Shaping a nanobody against EutQ

The target is the ethanolamine utilization protein EutQ, or possibly one domain of it: METILTGTLTKAGSIHKVVGGYVGLPPMNEPGTVAAIGDSLHNPEGSVMSAGFFELKASEPLVYTYTYDEMKVVIKGEFILTDQATGEVTHAKERDVLFFPKGTTVKFETPEYGLGFFTGERSFAP

The starting binder is a 123-residue nanobody: QVQLQESGGGLVQPGGSLRLSCAASGFTLRFYVMSWVRQAPGEGREWVSDIDGIEGDTFYADSVKGRFTIARDNVKNTLYLLMDSLKSDDTAVYYCARKVFLDTNGPEAFDHWGQGTQVTVSS

The predicted pose of the binder on its target:
Amino acid sequence: METILTGTLTKAGSIHKVVGGYVGLPPMNEPGTVAAIGDSLHNPEGSVMSAGFFELKASEPLVYTYTYDEMKVVIKGEFILTDQATGEVTHAKERDVLFFPKGTTVKFETPEYGLGFFTGERSFAP
Amino acid sequence: QVQLQESGGGLVQPGGSLRLSCAASGFTLRFYVMSWVRQAPGEGREWVSDIDGIEGDTFYADSVKGRFTIARDNVKNTLYLLMDSLKSDDTAVYYCARKVFLDTNGPEAFDHWGQGTQVTVSS
Repeated sequence: METILTGTLTKAGSIHKVVGGYVGLPPMNEPGTVAAIGDSLHNPEGSVMSAGFFELKASEPLVYTYTYDEMKVVIKGEFILTDQATGEVTHAKERDVLFFPKGTTVKFETPEYGLGFFTGERSFAP
Repeated sequence: QVQLQESGGGLVQPGGSLRLSCAASGFTLRFYVMSWVRQAPGEGREWVSDIDGIEGDTFYADSVKGRFTIARDNVKNTLYLLMDSLKSDDTAVYYCARKVFLDTNGPEAFDHWGQGTQVTVSS
């Protein structure tokens, strides 16, 4: 899917920067769920590494299955996370760091708003 | 509304080929693990193939490996099953389904199902 991303990639020597990577994130289009996700940067060579943002607003929960390892930090707001296999619930707030192992099925909820930055061991998928 | 609609089934001779399609609406296909599952007359449902979300890695039941290919078109939001070298025991209703648990292939692994399309392999 080609997306209309507002982020702008710039390079300063070896450093890559994307301005506005969380603006205009493409919707995930899950009925009843107000969720958006988009990749900002990846390692174009070497180790498989992609990074981006995930945004959730108060709505029906999003159930998502990780086929790769992912780390996430909560940038704004909060998430309520349920491991669907065990039923265990984790509350994550701003500046909390999360690890989602490959194979985990997670229910994402928020009482109002959640924005996370993630990096995952998977191919770039803008 | 999440919807999955299969098409492309039909009657085919042994050794023949078919391509099944599954049009997905109400969600973005590439974010999810998608499966083909079949049900032969009088039998339970048998997992056939998975394609995983972002990476698009593919997995197959031993009974179809080398003969069937799962694929997807993210622009059309459509899942495919390309079936070659068809045998009479491939006769079944074929379903596409969205998989939410990776450690099982039972019905509880899936949160949405299509209506199915009939494939009949007969001379």

The site combines EutQ strands, carrying Ile37, Tyr64, Thr65 and Thr105, with loops that include Pro27 to Pro31, Thr67, Gln84 and the tail from Arg122 onward. The nanobody's CDR1 loop lies near target Met28 and Glu30, CDR2 near target Thr67 and the tail, and CDR3 along the strand threonines.

Numbering is sequential along each chain, not by an antibody scheme, and residues belong to the binder unless marked as EutQ or target. All structures and outcomes here are computed, and none has been checked by experiment. Each mutant is made from, and compared with, the best design so far, called the template.

1. Tyr32Phe + Val33Asp + Phe101Asp scores far below the template. Phe32 lacks the hydroxyl for Tyr32's hydrogen bond to EutQ Glu30, and Asp101 replaces a ring resting on target Gln84 and Thr105. Asp33 adds another charge near target Thr67. Any of these could hurt, but the mutant has no reliable modelled pose to inspect.

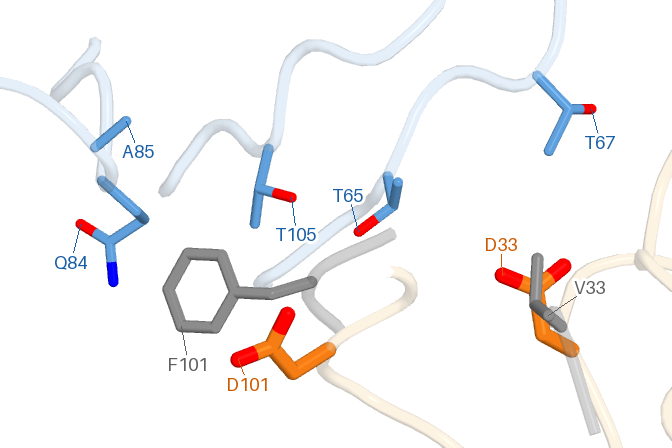
Phe101Asp and Val33Asp near EutQ Thr65, Thr67, Gln84 and Thr105, with old side chains gray, new ones orange and target residues blue. Here and below, any dashes link polar atoms that lie close in one sampled model; the text goes by what most predictions agree on, which may be fewer bonds.

2. With Phe27Tyr + Phe31Val, predicted binding is much weaker. Phe27 only grazes the target, whereas Phe31 sits on the hydrophobic side chains of EutQ Met28 and Ile37. Valine may be too short to cover them, though the new complex is too uncertain to show this.

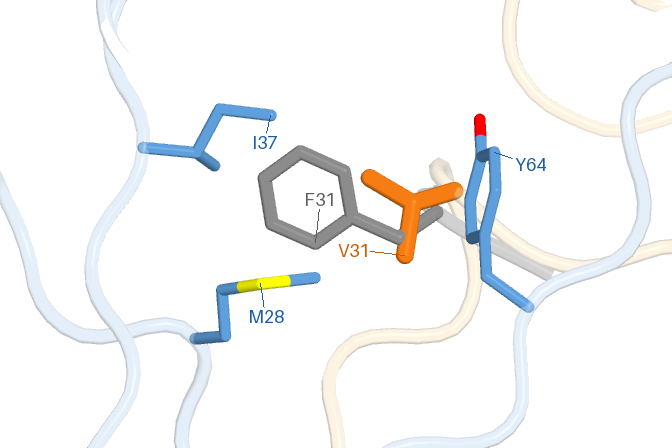
Phe31Val beside EutQ Met28, Ile37 and Tyr64.

3. Asp52Asn + Lys99Ser has much lower predicted affinity. In the template, Asp52 lies against EutQ Thr67 and Lys99 brushes target Thr65. Both substitutions remove a charge, and no convincing placement emerges. Such modest contacts do not explain so large a drop.

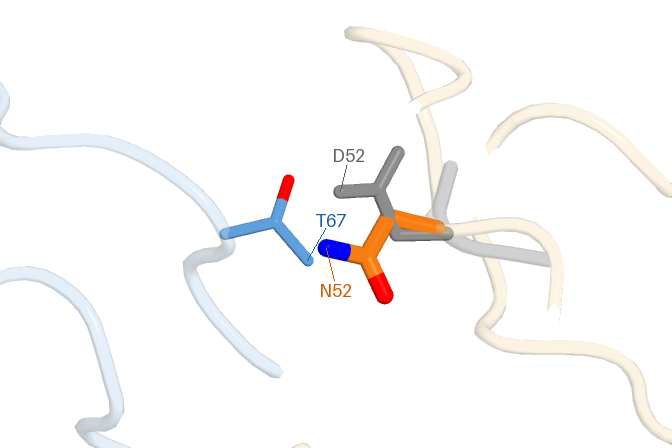
Asp52Asn next to EutQ Thr67.

4. Arg98Lys + Phe101Arg scores far lower than the template. Lysine keeps the charge behind Arg98's salt bridge to EutQ Glu30 but has less reach. Arg101 puts a flexible cation where a flat ring met target Gln84 and Thr105. With the mutant's position unresolved, either could be responsible.

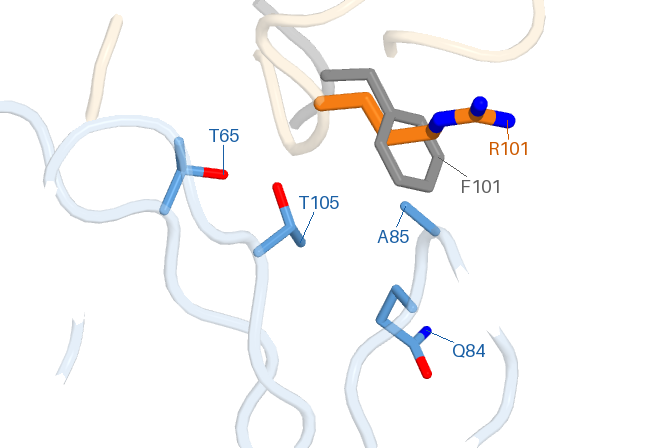
Phe101Arg among EutQ Thr65, Gln84, Ala85 and Thr105.

5. For Arg98Asn + Leu102His, predicted affinity falls steeply. Neutral asparagine cannot form the salt bridge to EutQ Glu30, and histidine is more polar than the leucine that leans on target Thr65. The new contacts cannot be modelled with confidence.

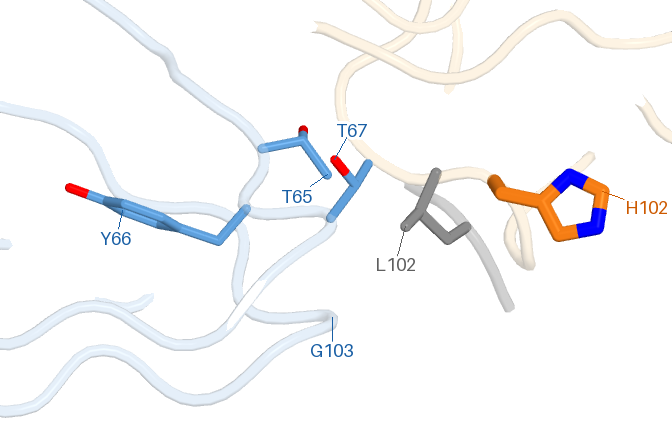
Leu102His, laid onto the template's pose, near EutQ Thr65, Tyr66, Thr67 and Gly103.

6. Asp52Gly + Arg98Pro + Leu102Ser also scores far below the template. It removes side chains that meet EutQ Thr67, Glu30 and Thr65, respectively, and proline may distort the base of CDR3. No dependable pose results, so the starting design remains the template.

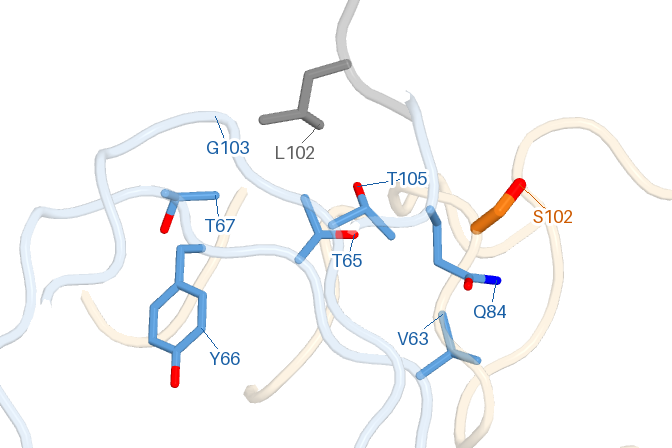
Leu102Ser, laid onto the template's pose, near EutQ Thr65, Thr67, Gly103 and Thr105.

7. Thr28Asn + Glu55Gly scores above the template and replaces it. Asn28 keeps the hydrogen bond to the EutQ Met28 backbone and trades one with target Asn29 for a bond from its own backbone to target Glu30. Gly55 gives up glutamate's packing on the EutQ tail and its hydrogen bonds to target Ser123. Elsewhere, Asp52 gains a hydrogen bond to target Thr67, and Tyr32 and Val33 settle against target Glu30 and Thr65, while Arg98's salt bridge is among the contacts lost. The binder seems to reseat itself, with neither substitution alone earning the credit.

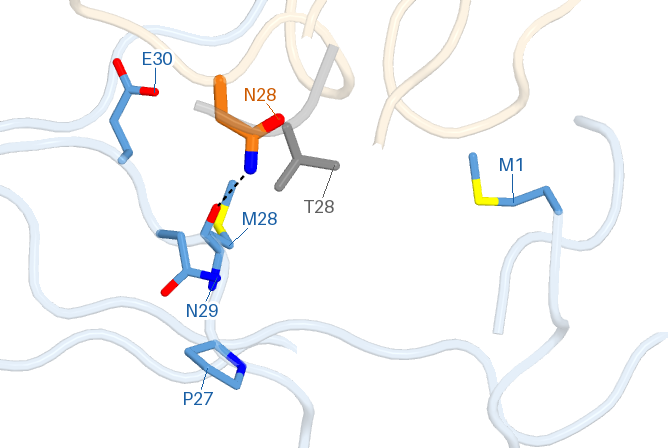
Thr28Asn beside EutQ Pro27, Met28, Asn29 and Glu30.

8. Predicted binding is stronger with Phe31Tyr + Ile54Leu, and both carry forward. Tyr31 keeps an aromatic ring on EutQ Met28 and Ile37, while Leu54 holds target Arg122 but leaves target Tyr64. Asn28 and Arg30 gain hydrogen bonds to the backbone at target Pro27 and Pro126, which may outweigh the loss of some recently formed contacts with target Glu30 and Thr65.

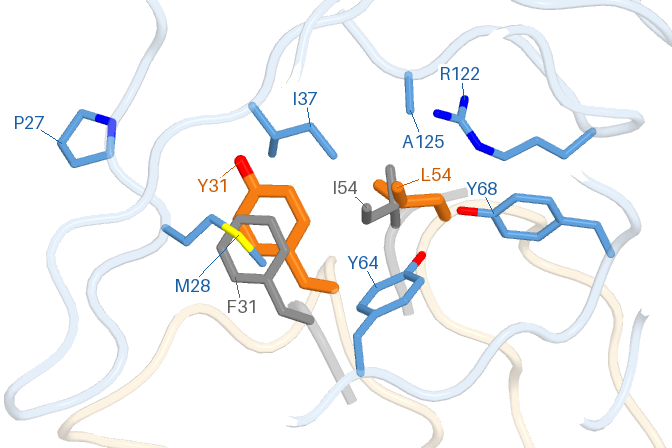
Ile54Leu and Phe31Tyr with EutQ Met28, Ile37, Tyr64 and Arg122.

9. Phe27His + Val100Trp gives far weaker predicted binding. Position 27 is at the fringe of the interface, but Val100 uses its backbone to hydrogen-bond with EutQ Thr65 and Thr105. A bulky tryptophan could prevent that close approach, although there is no trustworthy pose to confirm it.

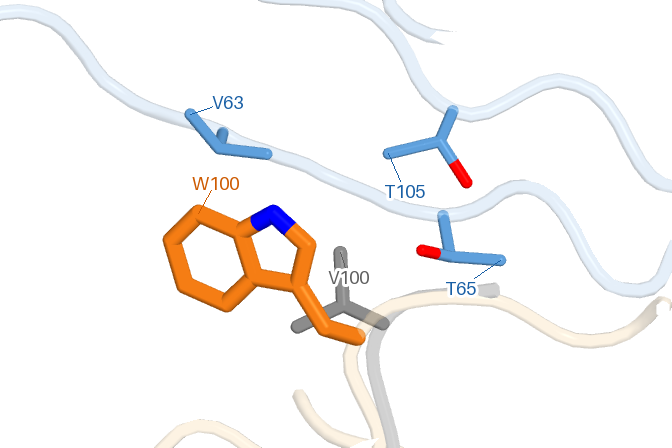
Val100Trp near EutQ Val63, Thr65 and Thr105.

10. Tyr32His + Asp57Gly has higher predicted affinity and becomes the template. His32 preserves the hydrogen bond to EutQ Glu30 and also packs against it, suggesting that a compact donor ring suits this carboxylate. Asn28 loses its bond to target Pro27. Position 57 makes no lasting contact before or after, but an indirect contribution remains possible.

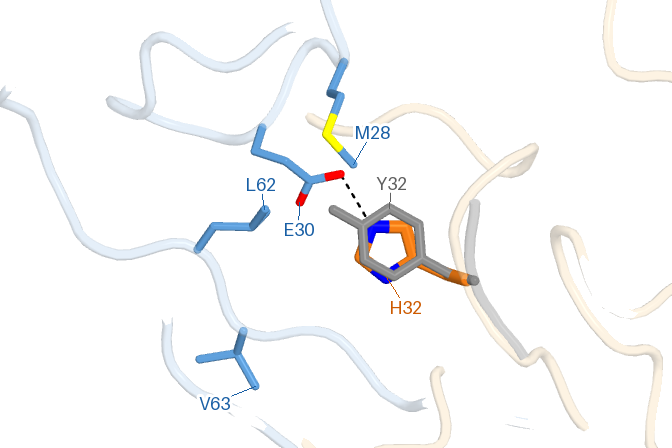
Tyr32His with EutQ Met28, Glu30, Leu62 and Val63.

11. Arg98Ser + Leu102Glu scores far below the template. Arg98 by now only skims EutQ Glu30, whereas Leu102 rests on target Thr65 and Thr67. Neither replacement keeps a stable contact. Glutamate is plausibly a poor substitute for leucine against threonine methyl groups, though Arg98 may also support the loop's shape.

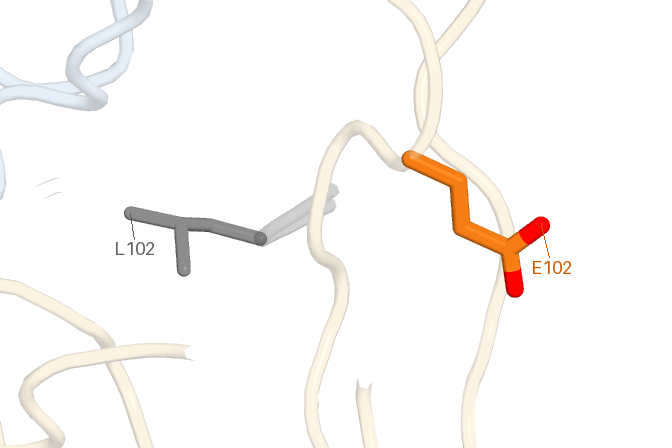
Leu102Glu, with the template laid onto the mutant's pose.

12. Predicted affinity is lower for Gly26Met + Phe101Ile. Methionine turns a glancing contact with EutQ Pro31 into packing, but isoleucine loses the ring's hold on target Gln84, Ala85 and Thr105. The gain at the edge apparently cannot repay that loss.

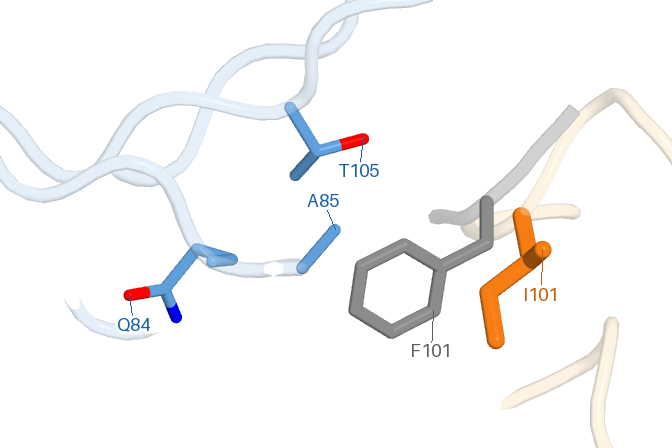
Phe101Ile with EutQ Gln84, Ala85 and Thr105.

13. Asn28Val + Lys99Arg + Asp103Phe scores above the template, and all three are kept. Where Asn28 had come to touch the target only lightly, Val28 nestles against EutQ Asn29 and Glu30 and bonds to the latter through its backbone. Phe103 reaches target Gly103, whose lack of a side chain leaves room for a ring, while Asp103 had no steady partner. Arg99, like lysine, just brushes target Thr65, and Leu54 picks up target Tyr64. The added packing is a likely source of the gain.

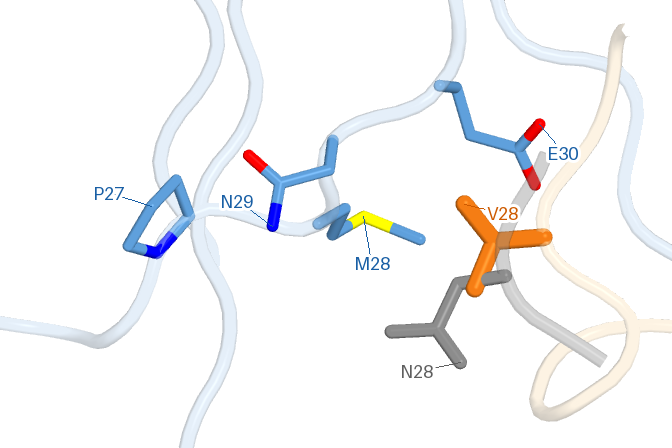
Asn28Val beside EutQ Pro27, Met28, Asn29 and Glu30.

14. Tyr31Leu + Gly55Ala makes predicted binding much weaker. Leu31 keeps EutQ Met28 but meets target Glu30 in place of target Ile37, a poorer match for a hydrocarbon. Ala55 gains packing on target Tyr68, yet Arg30 loses a hydrogen bond to the target Ala125 backbone. Losing either the ring or glycine's flexibility could explain the result.

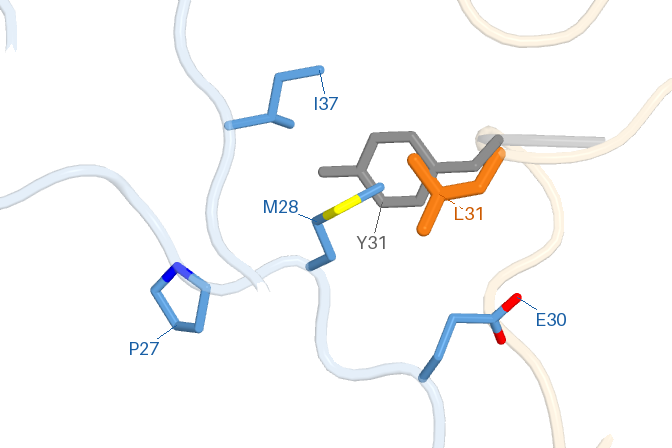
Tyr31Leu among EutQ Pro27, Met28, Glu30 and Ile37.

15. Val28Asn + Asp52Glu scores about level with the template, which stays. Asn28 retains the backbone bond to EutQ Glu30 and swaps valine's packing for a hydrogen bond to the target Met28 backbone. Glu52 still touches target Thr67 but without aspartate's hydrogen bond, and Leu54 slips off target Tyr64. These effects may be small, or they may cancel.

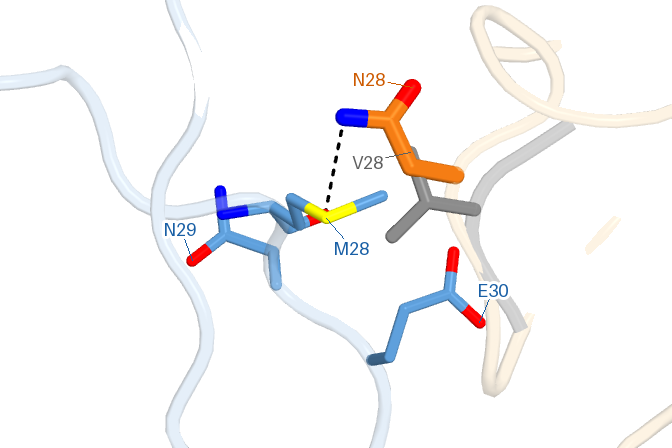
Val28Asn beside EutQ Met28, Asn29 and Glu30.

The best design is mutant 13, which scores far above the start and has a confidently predicted interface. It carries Thr28Val + Phe31Tyr + Tyr32His + Ile54Leu + Glu55Gly + Asp57Gly + Lys99Arg + Asp103Phe.

Its sequence is: QVQLQESGGGLVQPGGSLRLSCAASGFVLRYHVMSWVRQAPGEGREWVSDIDGLGGGTFYADSVKGRFTIARDNVKNTLYLLMDSLKSDDTAVYYCARRVFLFTNGPEAFDHWGQGTQVTVSS

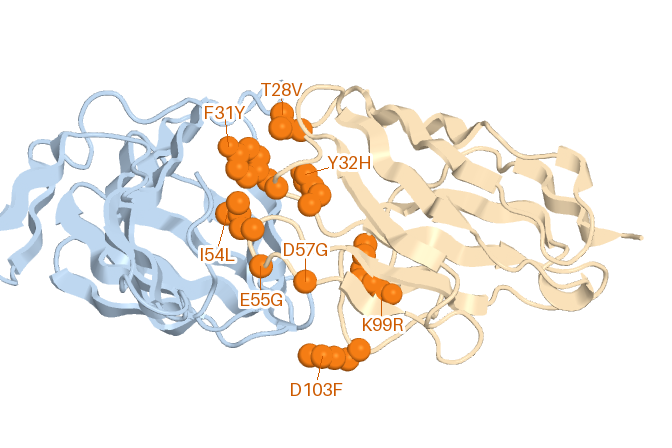
The final complex, with EutQ pale blue, the nanobody pale orange and side chains that differ from the start as orange spheres.

What does EutQ want from a binder? Every mutant combines substitutions, so preferences at single positions are inferences. In CDR3, the predictions favor a hydrophobic run: compact Val100 with its backbone bonded to target Thr65 and Thr105, aromatic Phe101 over target Gln84, Ala85 and Thr105, Leu102 on target Thr65 and Thr67, and Phe103 on target Gly103.

In CDR1, they favor an aromatic ring at 31 for target Met28 and Ile37, a hydrogen-bond donor such as histidine at 32 for target Glu30, and valine or asparagine at 28. Arg30 reaches the backbone of the EutQ tail, and Val33 lies on target Thr65. In CDR2, they favor an acidic residue at 52 beside target Thr67, leucine at 54 against target Tyr64 and Arg122, and glycines at 55 and 57.

The predictions argue against removing the rings at 31 and 101, adding bulk at 100, or making 102 polar or charged. Arg98 is also safest left alone: its salt bridge appears dispensable, but every mutant that replaces it, always alongside a substitution at 101 or 102, scores far lower.